# Nanobody swaps against an Alveolata GST C-terminal domain

Target, a GST C-terminal domain-containing protein from Alveolata: MEIDEVLALSDDLARAWSYPLYIGMKPGNLGHAFASDEDKTAKTKEMREKFLAEEMPKFMGFYTKALEKSGGPFFCGQKVTIADLQILPQLRYYSRGVADFVPANTLEPFPVVTAWIARMLEVPQIKAWYASKQ

Starting nanobody, numbered sequentially along the chain: EVQLVESGGGLVQAGGFLRLSCELRGSIFSTYAMAWFRQAPGKEREFVAGMGLGTDYAEFVKGRFTISRDNAKSTVYLQMSSLKPEDTAIYFCARGFLGLEDTIPEFFSYWGRGTQVTVSS

Predicted structure:
């Protein structure tokens, strides 16, 4: 798969996440006003759980196929490209427990993707970067 | 096509101020972190300020620069005050993932052309 095609998949995932992300955080920007914090939380939960049930498996399926077809350990073959560098923090976000109603183990069902994350964290420059943030 | 368009650079005297703007065109803005980097002649590109779920500033600009964003206009701003000659650089806008805490340039997939800021003594 070409780098531009992989980057477009990543943009599409980001687009699919936008409404679930912001409906509770910035509802006015989406033309929505909630009568209570309880109603806001319920809608946020509904949208994020729907995203995890419907969109997340679809995009993890696309990423799995891209990795299986790449001819190497990374999205576009044997070397790390800008596709890998964009997708790594995107997917780590879903694994960090920082978003309400998105469990830290959200990516556990997708072993090809989680193996790729593990490989990326062992790339020397990336490993050194995360070590320096301690 | 995704484009980042910086504006607002120029020549100012030390102690002055500038406001840089960066508009994202051709893609969704609100789900990504936006950051400013700078590069002085003969130096590596360095992080200045970033805004995703929260804000982060390089130590050398804390208290002098403020980053903000307007998601409706797909625009990120850098308000620069108390400018020093050592702030002279090309300032680049970049887009990264919203939950990104990293300031490594490789995690930013799209970059503007940059806008020159020159601070005279």
């Amino acid at each position: 798969m070409e780098i531009d095609e992989v980057l477009a998949l990543s943009d599409d995932l980001a687009r699919a996440w936008s409404y679930p992300l912001y409906i509770g955080m910035k509802p006015g920007n989406l033309g929505h006003a909630f009568a209570s914090d309880e109603d806001k939380t319920a809608k946020t939960k509904e949208m994020r759980e729907k995203f995890l049930a419907e969109e997340m498996p679809k995009f993890m399926g696309f990423y799995t196929k891209a990795l299986e077809k790449s001819g190497g350990p990374f999205f576009c073959g044997q070397k790390v490209t800008i596709a890998d560098l964009q997708i790594l923090p995107q997917l780590r976000y879903y694994s960090r427990g920082v978003a309400d109603f998105v469990p830290a183990n959200t990516l556990e069902p997708f072993p090809v993707v989680t193996a790729w994350i593990a490989r990326m964290l062992e790339v020397p420059q990336i490993k050194a970067w995360y070590a320096s943030k301690q | 096509e995704v484009q980042l368009v910086e504006s607002g650079g120029g020549l100012v005297q030390a102690g002055g101020f500038l406001r840089l703007s960066c508009e994202l065109r051709g893609s969704i803005f609100s789900t990504y972190a936006m950051a400013w980097f700078r590069q002085a002649p003969g130096k590596e590109r360095e992080f200045v300020a970033g805004m995703g779920l929260g804000t982060d500033y390089a130590e050398f600009v804390k208290g002098r620069f403020t980053i903000s964003r307007d998601n409706a206009k797909s625009t990120v701003y850098l308000q620069m005050s108390s400018l020093k000659p050592e702030d002279t650089a090309i300032y680049f806008c970049a887009r990264g993932f919203l939950g990104l805490e990293d300031t490594i340039p490789e995690f930013f997939s799209y970059w503007g052309r940059g806008t020159q800021v020159t601070v005279s003594s």

All structures and binding outcomes described here came from computation rather than measurement.

## Round 1: L53I and L100F

Binder L53, in CDR2, lay against target M25, while binder L100, in CDR3, only grazed target P89. With both swaps, the design ranked worse than the start, which remained the incumbent. No reliable binding pose emerged, so the setback could not be traced to either the branched isoleucine or the bulkier phenylalanine.

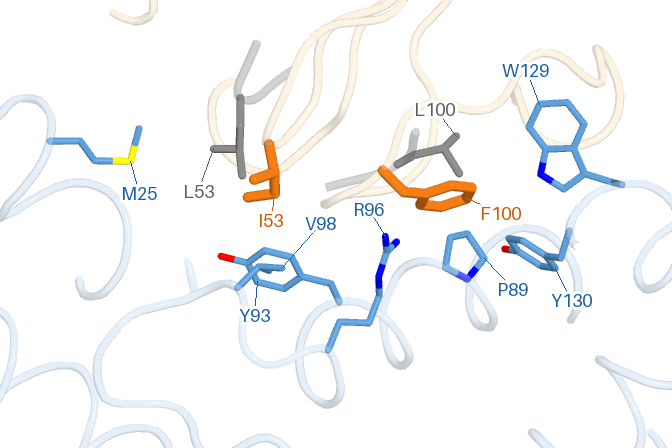
L53I and L100F near target M25, P89 and Y93, with old side chains in gray, new ones in orange and target residues in blue. Each close-up shows one of several predicted models, with close polar atoms joined by dashes; only those that persist from model to model count as bonds in the text.

## Round 2: Y32L

In CDR1, binder Y32 hydrogen-bonded to target D11 and rested on target A14. Leucine here ranked worse than the incumbent, and its complex could not be modelled with confidence. Lacking a hydroxyl, it probably had nothing to offer the aspartate.

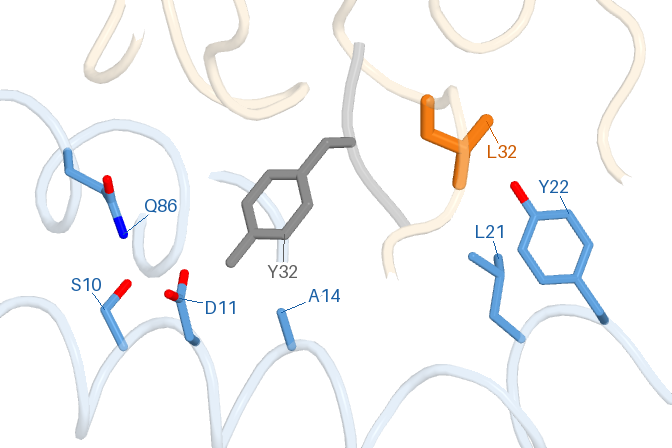
Y32L beside target D11 and A14, with the variant superimposed on the earlier design's pose.

## Round 3: D102P

Binder D102, in CDR3, touched target W129 and formed a hydrogen bond with target Y130. The proline variant ranked worse. Its placement on the target was uncertain, leaving open whether the missing carboxylate or a stiffer loop mattered in this background.

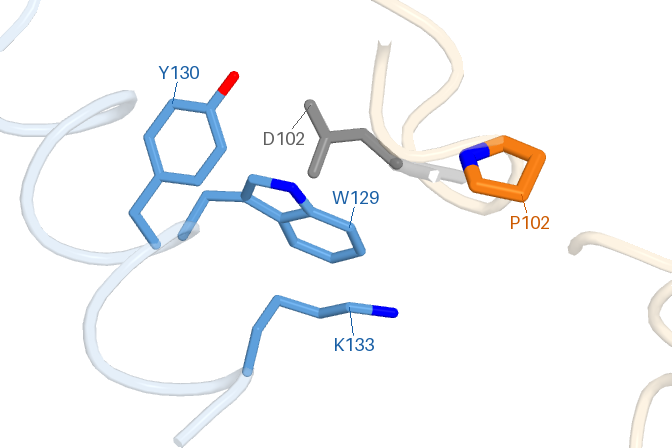
D102P near target W129, Y130 and K133, with the variant overlaid on the earlier design's pose.

## Round 4: Y32K

This swap put lysine in place of binder Y32, the partner of target D11 and A14. The result ranked worse and had no dependable pose. Lysine can pair with aspartate, but like leucine it fell short, suggesting that the site favored a hydrogen-bond donor held on a rigid ring.

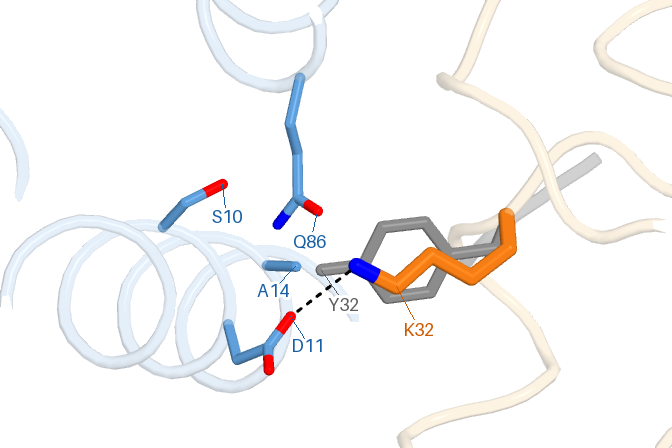
Y32K with target S10, D11, A14 and Q86.

## Round 5: T31I

Binder T31, in CDR1, sat against A14 and S18 on a target helix. Isoleucine ranked better, and this design became the incumbent. I31 kept those contacts and reached target R15, probably because its larger nonpolar side chain covered more of the helix face. Elsewhere, binder L53, L98 and F107 picked up target L21, Y22 and P89, respectively, while binder F97 lost P89.

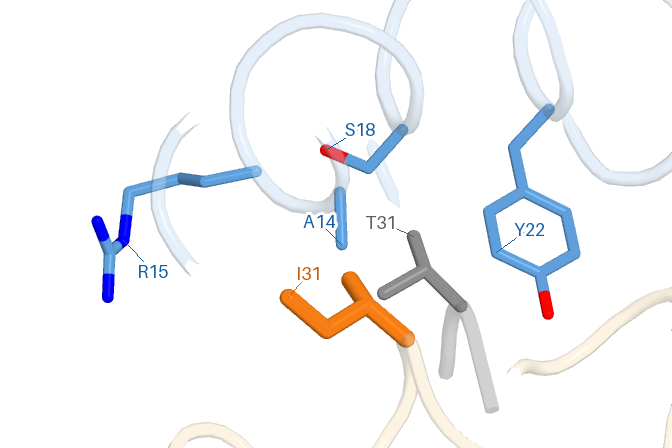
T31I alongside target A14, R15, S18 and Y22.

## Round 6: Y110L

Binder Y110, at the end of CDR3, made only glancing contact with target L7 and Q86. Replacing it with leucine gave a design that ranked worse. L110 had no consistent partner on the target, and binder I28 lost target R15. The tyrosine may have supported the binder's loops more than its faint contacts implied.

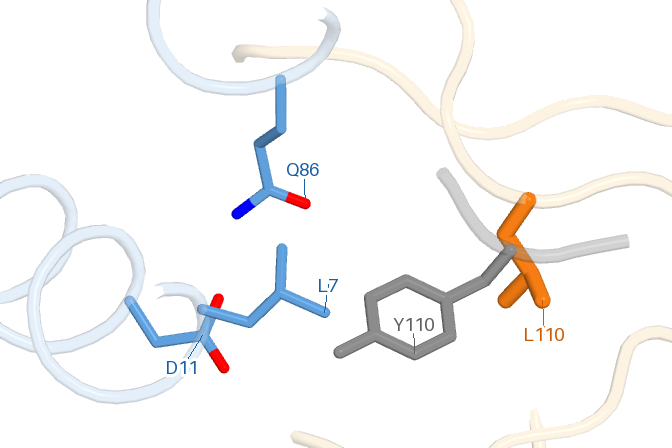
Y110L with target L7, D11 and Q86.

## Round 7: T103Y

In the incumbent, binder T103 of CDR3 just brushed target W129. The tyrosine variant ranked better and was carried forward. Y103 made no lasting contact with the target; binder F97 regained target P89, and binder D102 lost its hydrogen bond and packing with target Y130. These contacts did not explain the gain, which may have reflected a change in loop shape.

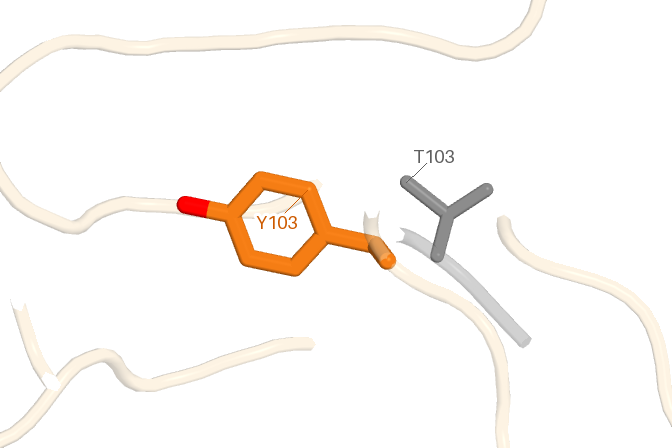
T103Y, with no target residue near enough to be drawn.

## Round 8: F97Y

Binder F97, in CDR3, nestled against target P89, Q90 and Y93. Although the swap added only a hydroxyl, the design ranked far worse. Y97 touched the same residues, and binder E101 even gained a salt bridge to target R92. The contacts did not account for the drop, but burying a polar group without a partner could have been costly.

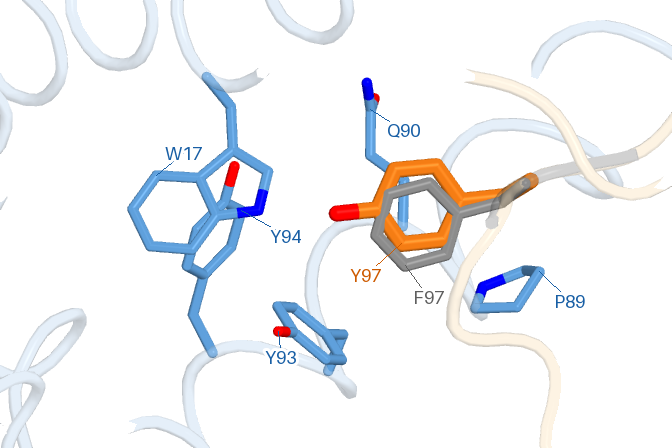
F97Y among target W17, P89, Q90, Y93 and Y94.

## Round 9: R95N

At the base of CDR3, binder R95 formed a salt bridge with target D11. Asparagine ranked far worse than the incumbent. Short and neutral, N95 held no stable contact with the target, while binder Y32 lost target A14 and binder F97 lost target P89. The salt bridge had probably helped to seat the neighboring side chains as well.

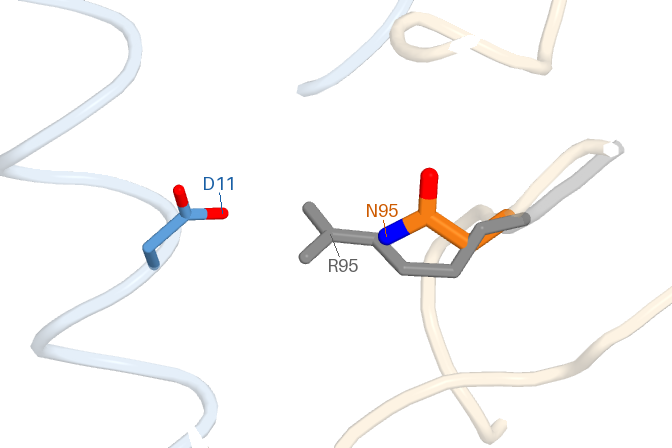
R95N and target D11.

## Round 10: L100I and D102P

By this round, binder L100 rested on target P89, and binder D102 touched target W129 and K133, forming a salt bridge with the lysine. The double swap ranked better and took over as the incumbent. I100 stayed on P89, and P102 lay against target Y130; binder L53 gained target Y93, while binder F97 lost P89.

Proline against an aromatic ring, in a more constrained loop, may have outweighed the lost salt bridge. Yet D102P alone had ranked worse in round 3, so any benefit apparently depended on L100I or the earlier swaps. Neither change could be credited separately.

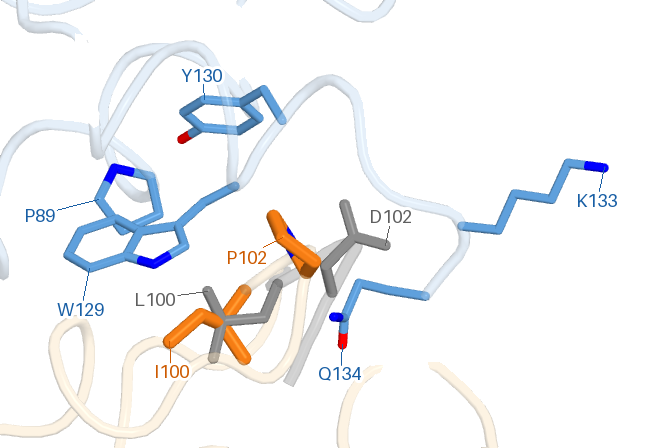
L100I and D102P near target P89, W129, Y130 and K133.

## Round 11: I31T and I100L

These swaps restored the starting residues at binder I31, which contacted target R15 and S18, and binder I100, which contacted target P89. The design ranked far worse, and no trustworthy pose was found. This agreed with the value of I31 in round 5, although the contribution of I100 remained unresolved. As in round 3, P102 fared poorly alongside T31 and L100.

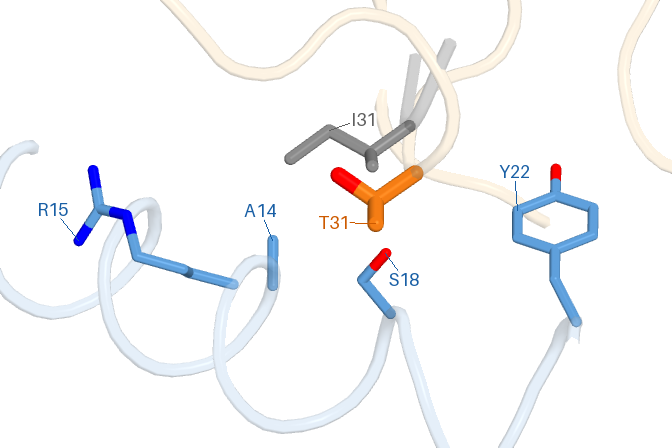
I31T with target A14, R15, S18 and Y22.

## Round 12: L53Q and F97L

Binder L53 covered target L21, M25 and Y93, and binder F97 leaned on target Q90 and Y93. Together, the swaps ranked far worse. Q53 kept L21 and M25 and hydrogen-bonded to Y93, whereas L97 touched target Q86 and Q90 but no longer Y93. Binder Y32 also lost its bond to target D11. A polar amide on a hydrophobic patch, the missing aromatic ring, or both may have been responsible.

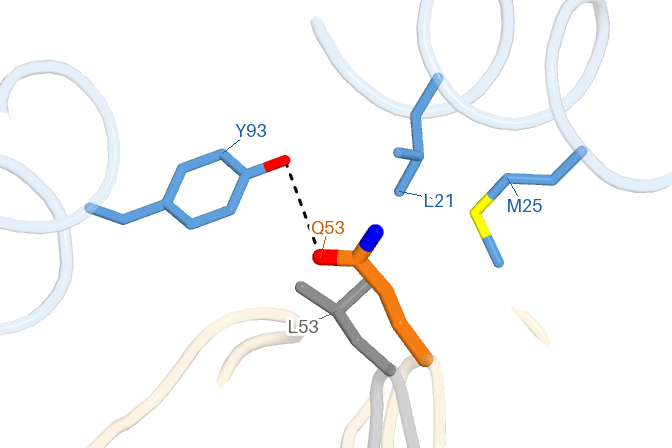
L53Q against target L21, M25 and Y93.

## Round 13: L53S and Y110K

Binder L53 again started on target L21, M25 and Y93, while binder Y110 skimmed target D11 and Q86. This pair ranked worse than the incumbent. S53 scarcely reached M25, and K110 found no steady partner. Binder F97 shifted from Y93 toward target S10, A14 and Q86. Serine probably left the hydrophobic patch uncovered, although round 6 showed that losing Y110 could itself hurt.

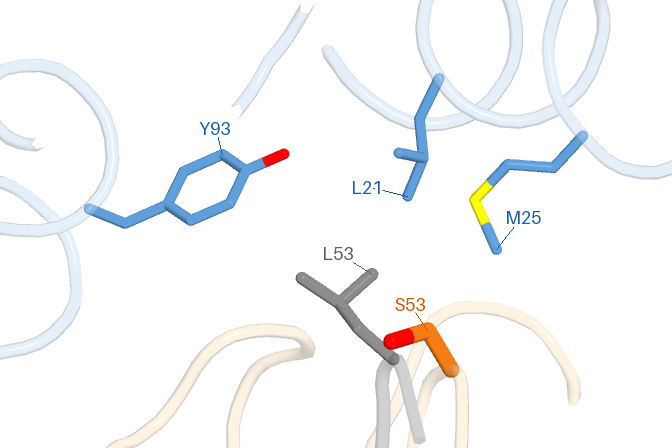
L53S with target L21, M25 and Y93.

## Round 14: G99F and F107L

Within CDR3, the backbone of binder G99 hydrogen-bonded to target R96, and binder F107 fitted among target L85, P89, W129 and Y130. The resulting design ranked far worse. F99 met target L21 and Y93 but lacked the backbone bond, and L107 kept only L85 and W129. Binder L53 lost L21 and Y93, though binder I31, F97 and P102 gained target A14, P89 and W129, respectively. F99 may have displaced L53, and leucine may have underfilled the pocket; the effects were not separated.

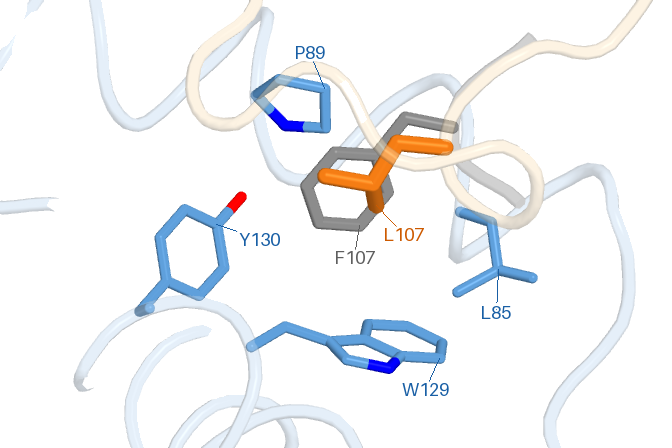
F107L with target L85, P89, W129 and Y130.

## Round 15: F107Y

This round changed only binder F107, the residue lodged among target L85, P89, W129 and Y130. Tyrosine ranked far worse, and the incumbent stayed. Y107 preserved those contacts and added a hydrogen bond to Y130, so lost contacts were not the explanation. The largely nonpolar pocket may have been too tight for a hydroxyl, or the new bond too weak to offset its removal from water.

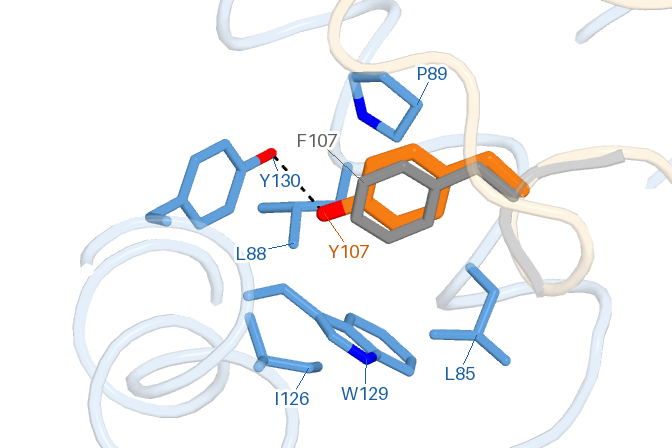
F107Y surrounded by target L85, L88, P89, I126, W129 and Y130.

## Final design and target preferences

The best design was the round 10 incumbent, carrying T31I, L100I, D102P and T103Y. It ranked far better than the start, and its interface was predicted with confidence.

Final nanobody: EVQLVESGGGLVQAGGFLRLSCELRGSIFSIYAMAWFRQAPGKEREFVAGMGLGTDYAEFVKGRFTISRDNAKSTVYLQMSSLKPEDTAIYFCARGFLGIEPYIPEFFSYWGRGTQVTVSS

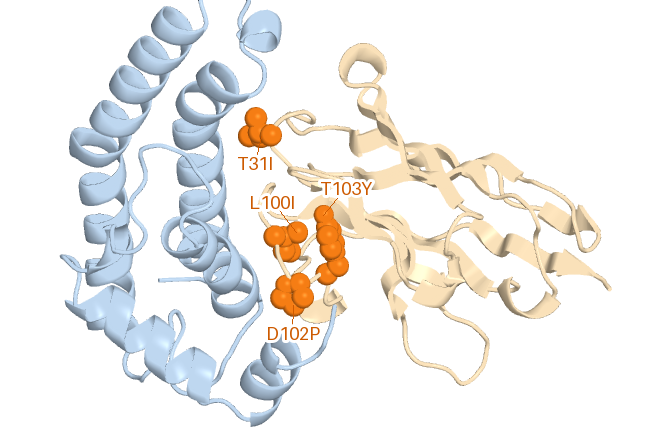
The final complex, with the target in pale blue, the binder in pale orange and side chains that differ from the start as orange spheres.

The predictions favored nonpolar side chains across the target's helices. Phenylalanine suited binder position 97, against target Q90 and Y93, and position 107, among target L85, P89, W129 and Y130. Isoleucine suited binder position 31, over target R15 and S18, and leucine remained at position 53, over target L21, M25 and Y93. Binder I100 and P102 were favored as a pair, on target P89 and Y130, in a background containing I31 and Y103.

The clearest polar preference was at target D11, which paired with binder R95 through a salt bridge and with binder Y32 through a hydrogen bond. The backbones of binder S30 and G99 bonded to target Y22 and R96, and binder S109 bonded to target Q86, although none of these was tested alone.

The predictions argued against adding hydroxyls to binder F97 or F107, removing the partners of target D11, or replacing binder Y110 with leucine. Designs with polar residues at binder position 53 also ranked worse, though always with a second swap. Overall, this target appeared to favor close nonpolar fit around a preserved D11 anchor more than additional polar bonds.